# Designing a minibinder against a RidA family protein

The target, a RidA family protein from Pseudomonadota: MRKLISTGFELEEKYGYSRAVVEGNWVFVSGTTGMNYTTNEMPDDLGAQTKNCIRNIKWALNEAKGELDHIVRLETFIVEGVDAIACFEVLGEEFGQIRPANTAVFVSALIDPRMLVEIQATAILPEAYSY

The starting binder, 94 residues long: SETLEEFYENNLSLMTEAQKKFLELVFEWDEVDDEPGAWEKYAALVLKVVEGSDLQELAKENGIDPAKITDSGSFIKFLRDLIQAVKADVRAKQ

Predicted complex (target, then binder):
Amino acid sequence: MRKLISTGFELEEKYGYSRAVVEGNWVFVSGTTGMNYTTNEMPDDLGAQTKNCIRNIKWALNEAKGELDHIVRLETFIVEGVDAIACFEVLGEEFGQIRPANTAVFVSALIDPRMLVEIQATAILPEAYSY
Amino acid sequence: SETLEEFYENNLSLMTEAQKKFLELVFEWDEVDDEPGAWEKYAALVLKVVEGSDLQELAKENGIDPAKITDSGSFIKFLRDLIQAVKADVRAKQ
Repeated sequence: MRKLISTGFELEEKYGYSRAVVEGNWVFVSGTTGMNYTTNEMPDDLGAQTKNCIRNIKWALNEAKGELDHIVRLETFIVEGVDAIACFEVLGEEFGQIRPANTAVFVSALIDPRMLVEIQATAILPEAYSY
Repeated sequence: SETLEEFYENNLSLMTEAQKKFLELVFEWDEVDDEPGAWEKYAALVLKVVEGSDLQELAKENGIDPAKITDSGSFIKFLRDLIQAVKADVRAKQ
């Protein structure tokens, strides 16, 4: 049975997306920003936004009874014009042992002008999610 | 723009004790919101501050219902909504 994970933002229902979707032992985490879901704040710094992205992905995985260690693929989108090194350093710190597949690209813009980075994650759990 | 921490620091004299304790719990939560089981602990701590205080009435006035807290996502929504209600209440006193 498919499970939809939500942060409680009304826009998820309004625009037809979930924070993450769980199907069997697969978890598809939506494009994730450096937004603090509690305070609606976003730090100005790329490294800090990347750390927040990973924390938000970890939160979504915890709701699916998963961990960062279950991630098999990341897709990383960085706004062109920023020095991407800060993002890659954070990814190296968090994923140095996990070493998921990754695509990293520059894009001309992200949906909110405060966003410097957005990360999408796919995880495979050792057991299918149980209700 | 003004962070929640700056708002807290700049408005200490305008906040009730319950409002200050609530925001201090939000700052603690902010450090652990990615840990399994943390939301249950912090929901209990936050509700203890809210129940029997001015925050209970503020929540009621703003349609913020603690009984709707049933998971991590609904807890985060509760916090987000109550933070905005506290900020609005404090700003009305400025």

The site on the target combines loops (Ser6 to Phe9, Asn36 to Glu41) with a helical face that displays Arg55, Asn56, Lys58, Trp59, Asn62 and Glu63. All structures and effects here come from modelling, so treat them as plausible predictions that no experiment has checked. Each variant is compared with the parent, meaning the best design so far.

## Helix 5 and the target loops

The first swap is Arg80Ile. Binder Arg80 hydrogen-bonds to the backbone of target Gly8 and Tyr37 and lies against Phe9, Thr38 and Asn40. Predicted affinity falls sharply. The model cannot place this variant reliably, probably because isoleucine has neither arginine's reach nor its hydrogen-bond donors.

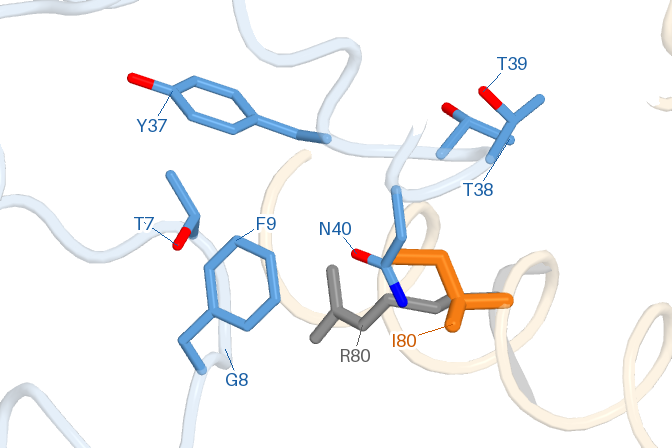
Arg80Ile overlaid on the parent's pose near target Gly8, Phe9 and Tyr37, with the old side chain gray, the new one orange and target residues blue. In every panel, a dashed line is a polar contact in that particular model; the description keeps to bonds found in a majority of the models.

Arg80Phe comes paired with Lys77Gln, which replaces a lysine resting on target Gly8. Together they are expected to reduce affinity greatly. Again no dependable binding mode emerges. Phenylalanine cannot supply arginine's hydrogen bonds either, though Gln77 may share the blame.

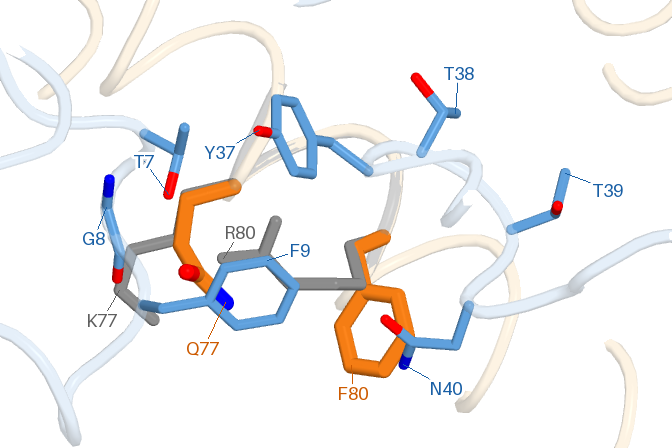
Arg80Phe and Lys77Gln overlaid on the parent's pose, beside target Gly8, Phe9 and Tyr37.

## Helix 2 and neighbouring contacts

Asp30Ile replaces a helix 2 aspartate that hydrogen-bonds to target Asn36 and, through its backbone, to Arg55. Predicted affinity increases, and this becomes the parent. Ile30 keeps the backbone bond and leans on target Thr38, while binder Asp33 takes over bonding to Asn36. A branched hydrocarbon may suit the threonine's methyl group better than a carboxylate does.

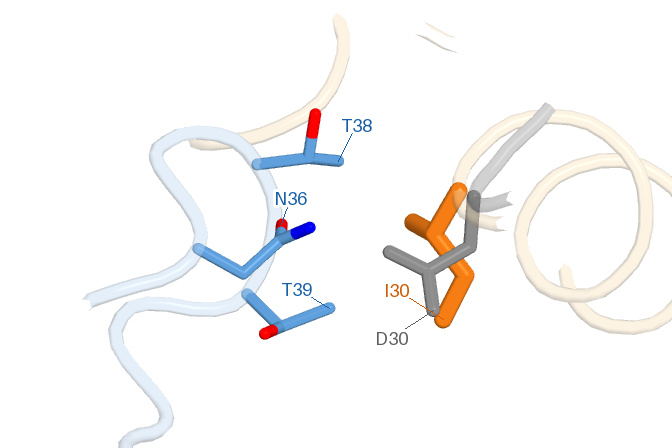
Asp30Ile with target Asn36, Thr38 and Thr39.

Ile76Val shortens a helix 5 side chain that touches target Tyr37 and Trp59. Predicted affinity hardly moves, so the parent stays. Valine reaches only Tyr37, but new contacts from binder Ser72 and Arg80 may compensate.

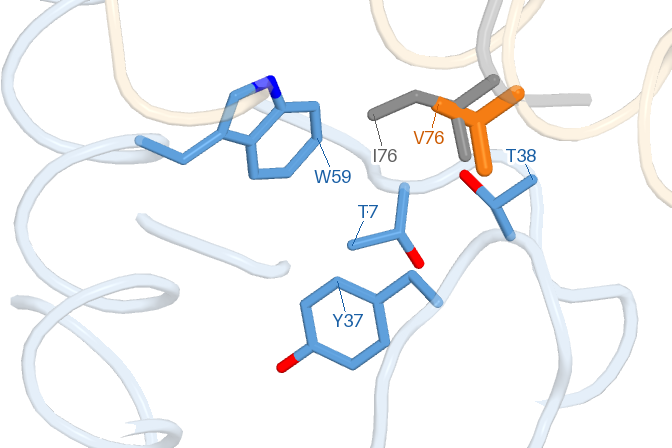
Ile76Val with target Tyr37 and Trp59.

Val32Ala trims a helix 2 residue that only grazes target Arg55. The modelled interaction is about as strong as before, and Val32 is retained. Alanine is just as marginal, suggesting that this side chain contributes little.

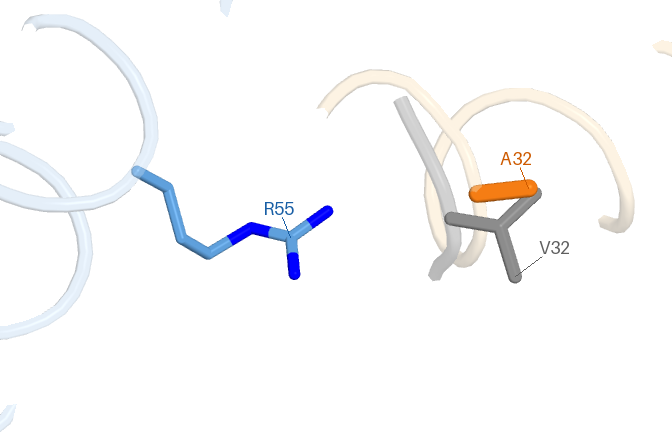
Val32Ala beside target Arg55.

In the loop after helix 2, Glu35Ile replaces a residue that brushes target Asn62. Predicted affinity is essentially unchanged, and the swap is left behind. Isoleucine finds no lasting partner, and there was apparently little to lose.

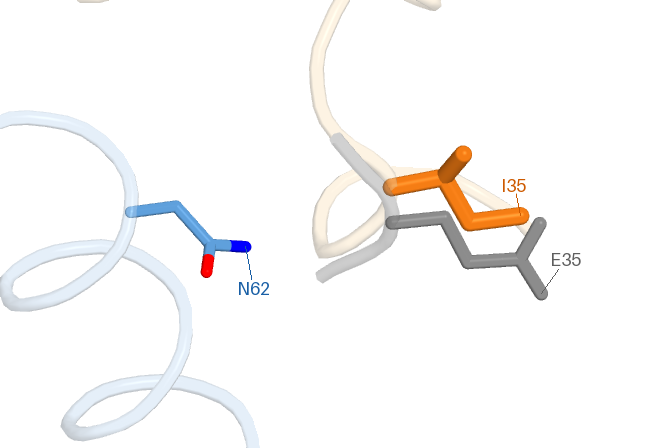
Glu35Ile beside target Asn62.

Ile30Ala cuts back the side chain lying against target Thr38. This is predicted to weaken binding. The backbone bond to Arg55 survives, but the Thr38 contact and the bond from binder Asp33 to Asn36 disappear. Simply being nonpolar seems insufficient here.

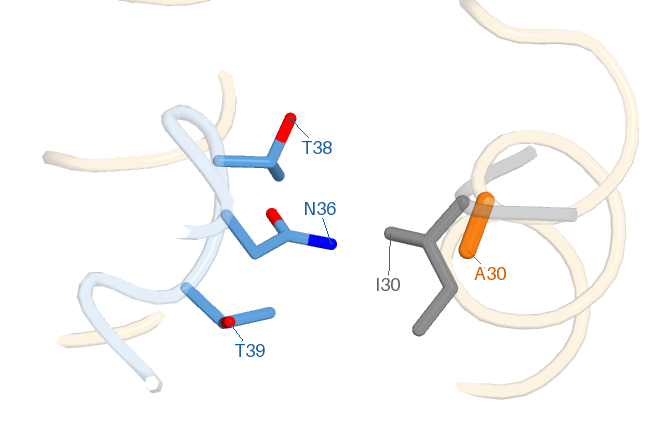
Ile30Ala with target Asn36 and Thr38.

## The acidic loop and helix 1

Asp33Ile and Asp34Tyr arrive together. Both loop aspartates form salt bridges with target Arg55; Asp33 also bonds to Asn36, and Asp34 pairs with Lys58. Predicted affinity decreases steeply. Both new residues touch Trp59, and Tyr34 lies along Arg55 and Lys58, but the salt bridges are gone. Nonpolar contact probably cannot make up for leaving this basic patch without acidic partners.

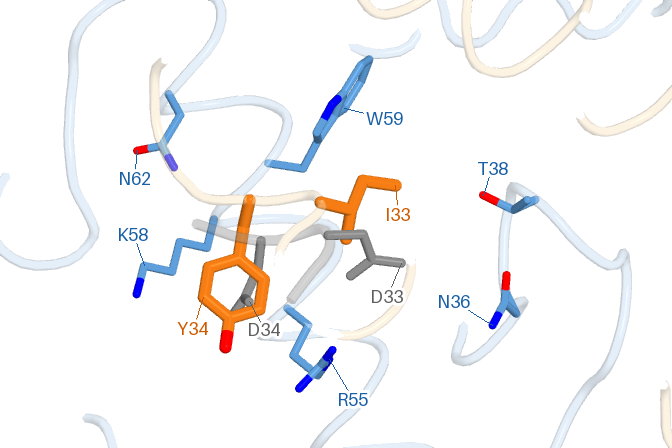
Asp33Ile and Asp34Tyr with target Arg55, Lys58 and Trp59.

Leu4Pro alters a helix 1 residue whose backbone hydrogen-bonds to target Glu41. The modelled interaction gets weaker. Proline touches Thr39 and Glu41 but loses that bond, likely because it has no amide hydrogen to donate.

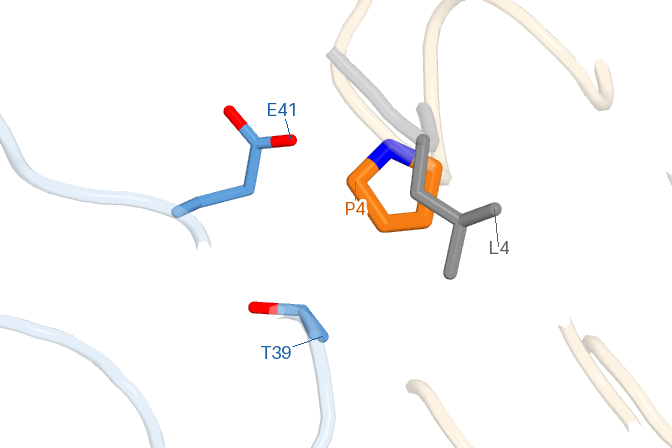
Leu4Pro with target Thr39 and Glu41.

Ile30Leu, at the Thr38 contact, is combined with Glu35Trp, at the fringe near target Asn62. The pair is expected to reduce affinity. Leu30 touches Thr38 and Thr39 but lacks the backbone bond to Arg55. Trp35 reaches Arg55 and Trp59, while binder Asp34 loses its Arg55 salt bridge. The loop may be rearranging, though neither swap can be singled out.

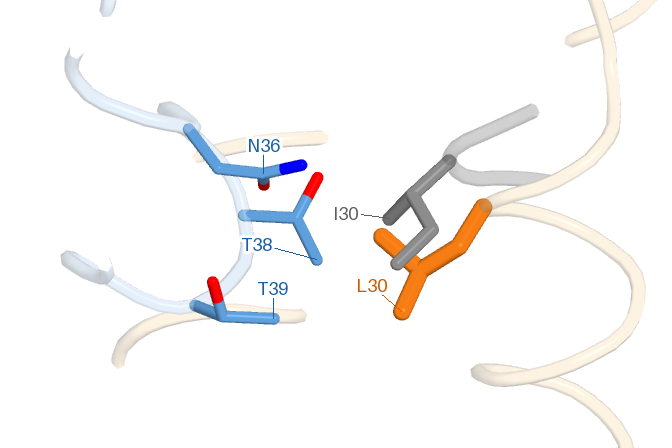
Ile30Leu with target Asn36, Thr38 and Thr39.

Asp34Gly removes the side chain bridging target Arg55 and Lys58, while Leu79Phe enlarges a helix 5 residue touching Thr38. Predicted affinity falls a long way. Phe79 still meets Thr38 and Gly34 keeps a backbone bond to Asn62, but even binder Asp33 loses its salt bridge. Lost charge pairing and a floppier loop are plausible causes, although Phe79 could contribute.

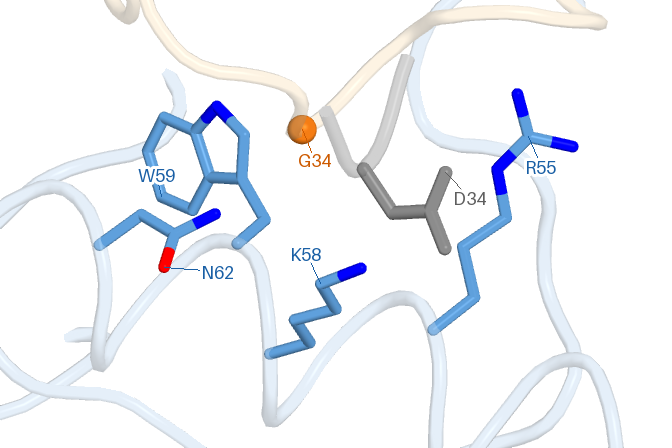
Asp34Gly with target Arg55, Lys58 and Asn62.

## Around target Trp59, Thr38 and Glu41

Ser72Met replaces a small helix 5 residue that touches and hydrogen-bonds to target Trp59. Predicted affinity decreases. Methionine lies against Trp59 and Glu63 without that bond, and binder Asp33 lets go of Asn36. The spot may prefer something small and polar.

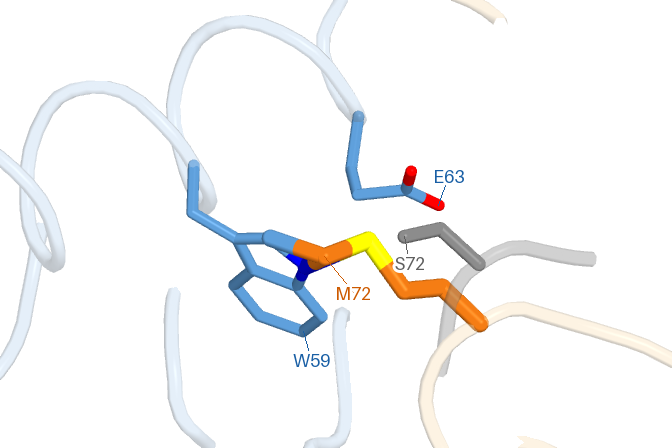
Ser72Met with target Trp59 and Glu63.

Trp29Leu and Ile30Trp change neighbouring residues that both touch target Thr38, with Trp29 also hydrogen-bonding to it. The modelled interaction gets much weaker. Leu29 makes no stable contact, and Trp30 lies against Asn36, Asn52 and Arg55 instead. Leaving Thr38 uncovered by helix 2 is a likely cost, but the swaps cannot be separated.

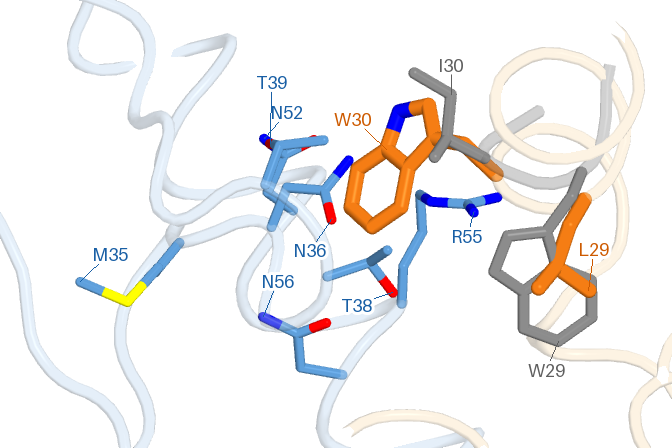
Trp29Leu and Ile30Trp with target Asn36, Thr38, Asn52 and Arg55.

Leu4Arg changes the residue backbone-bonded to target Glu41, and Glu31Arg changes one at the edge of target Arg55. Together they are predicted to weaken binding substantially. Arg4 keeps its bond and adds a salt bridge to Glu41, and Arg31 remains peripheral, so the contacts do not explain the drop. Repulsion between Arg31 and the basic patch is one possibility.

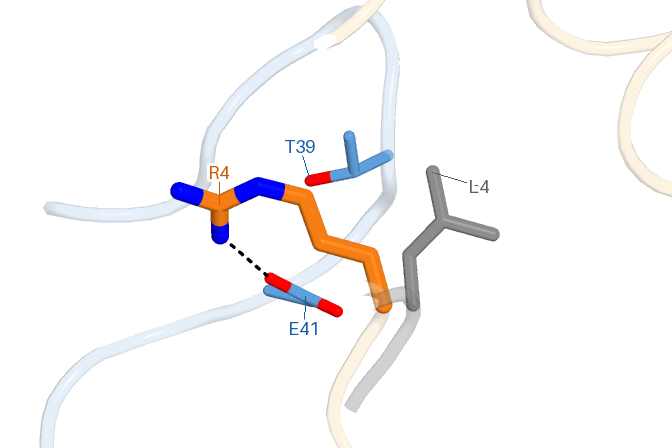
Leu4Arg with target Thr39 and Glu41.

## The target's helical face

Asp33Trp replaces the aspartate that bonds to target Asn36 and pairs with Arg55. Predicted affinity holds roughly level, so the parent stays. Tryptophan spreads over Tyr37, Arg55, Asn56 and Trp59, apparently offsetting the lost polar contacts. With Asp34 present, position 33 need not be acidic.

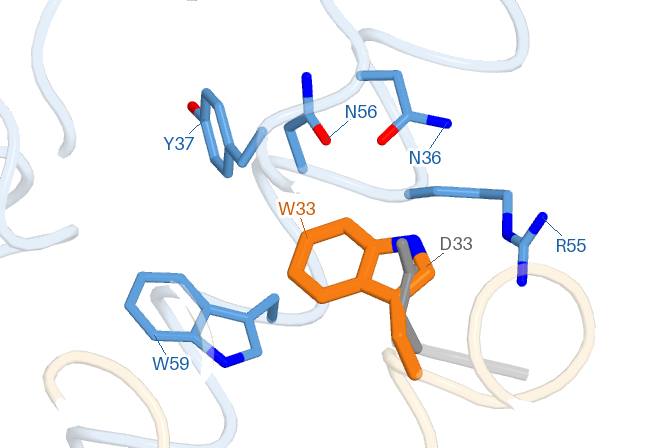
Asp33Trp with target Tyr37, Arg55, Asn56 and Trp59.

Asp33Tyr replaces the same aspartate, alongside Lys48Glu in helix 3, where the lysine has no persistent target contact. Predicted affinity rises, and both swaps enter the parent. Tyr33 rests against Arg55 and Trp59 and hydrogen-bonds to the side chain and backbone of Asn56, although binder Ile30 slips off Thr38. A ring with a hydroxyl plausibly suits this mixed surface. Glu48 also stays clear of the target, but an effect through charge or folding cannot be excluded.

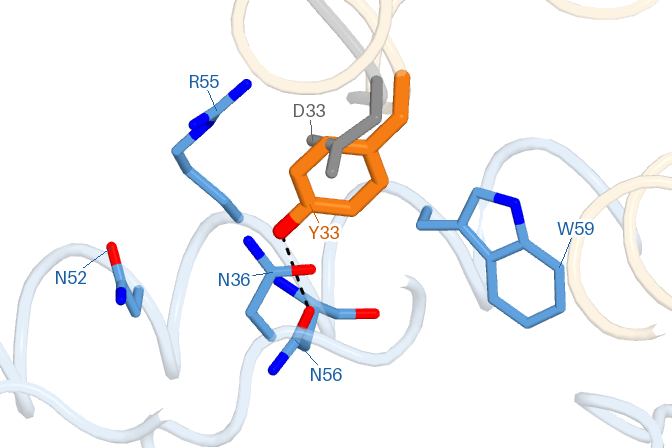
Asp33Tyr with target Arg55, Asn56 and Trp59.

Ser72His enlarges the serine that bonds to target Trp59 and now also touches Glu63. It is expected to reduce affinity. Histidine hydrogen-bonds to both, yet binder Tyr33 and Arg80 lose bonds to the backbone of target Asn56 and Thr7, respectively. As with methionine, extra bulk may disturb contacts elsewhere.

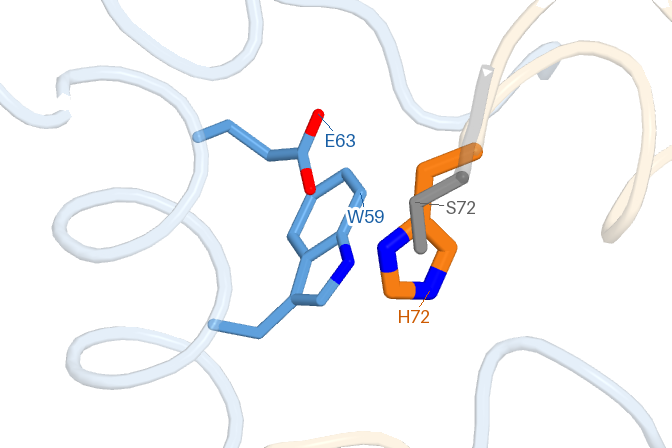
Ser72His with target Trp59 and Glu63.

## What this target wants

The best design carries Asp30Ile, Asp33Tyr and Lys48Glu, and is predicted to bind far more strongly than the start: SETLEEFYENNLSLMTEAQKKFLELVFEWIEVYDEPGAWEKYAALVLEVVEGSDLQELAKENGIDPAKITDSGSFIKFLRDLIQAVKADVRAKQ

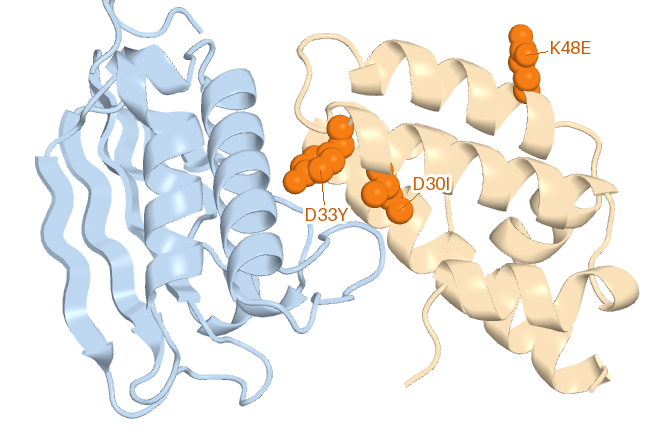
The final complex, with the target pale blue, the binder pale orange and side chains that differ from the start as orange spheres.

The predictions favor binder Arg80 for hydrogen bonding to the target's loop backbone, and an acidic Asp34 facing target Arg55 and Lys58. They favor tyrosine at 33, whose ring meets Arg55 and Trp59 while it bonds to Asn56, and a small serine at 72. Around target Thr38 they support keeping Trp29, Leu79 and Ile83, with isoleucine at 30 even though its direct contact does not persist. Position 4 appears to need a backbone that can donate a hydrogen bond to Glu41. Alanine at 32, isoleucine at 35 and valine at 76 are each tolerated without predicted gain.

The modelled results argue against hydrophobic replacements for Arg80, proline at 4, alanine at 30 and bulk at 72. Evidence from paired swaps also warns against removing Asp34 or adding positive charge near Arg55. New contacts often fail to raise predicted affinity when existing hydrogen bonds or salt bridges are lost along the way.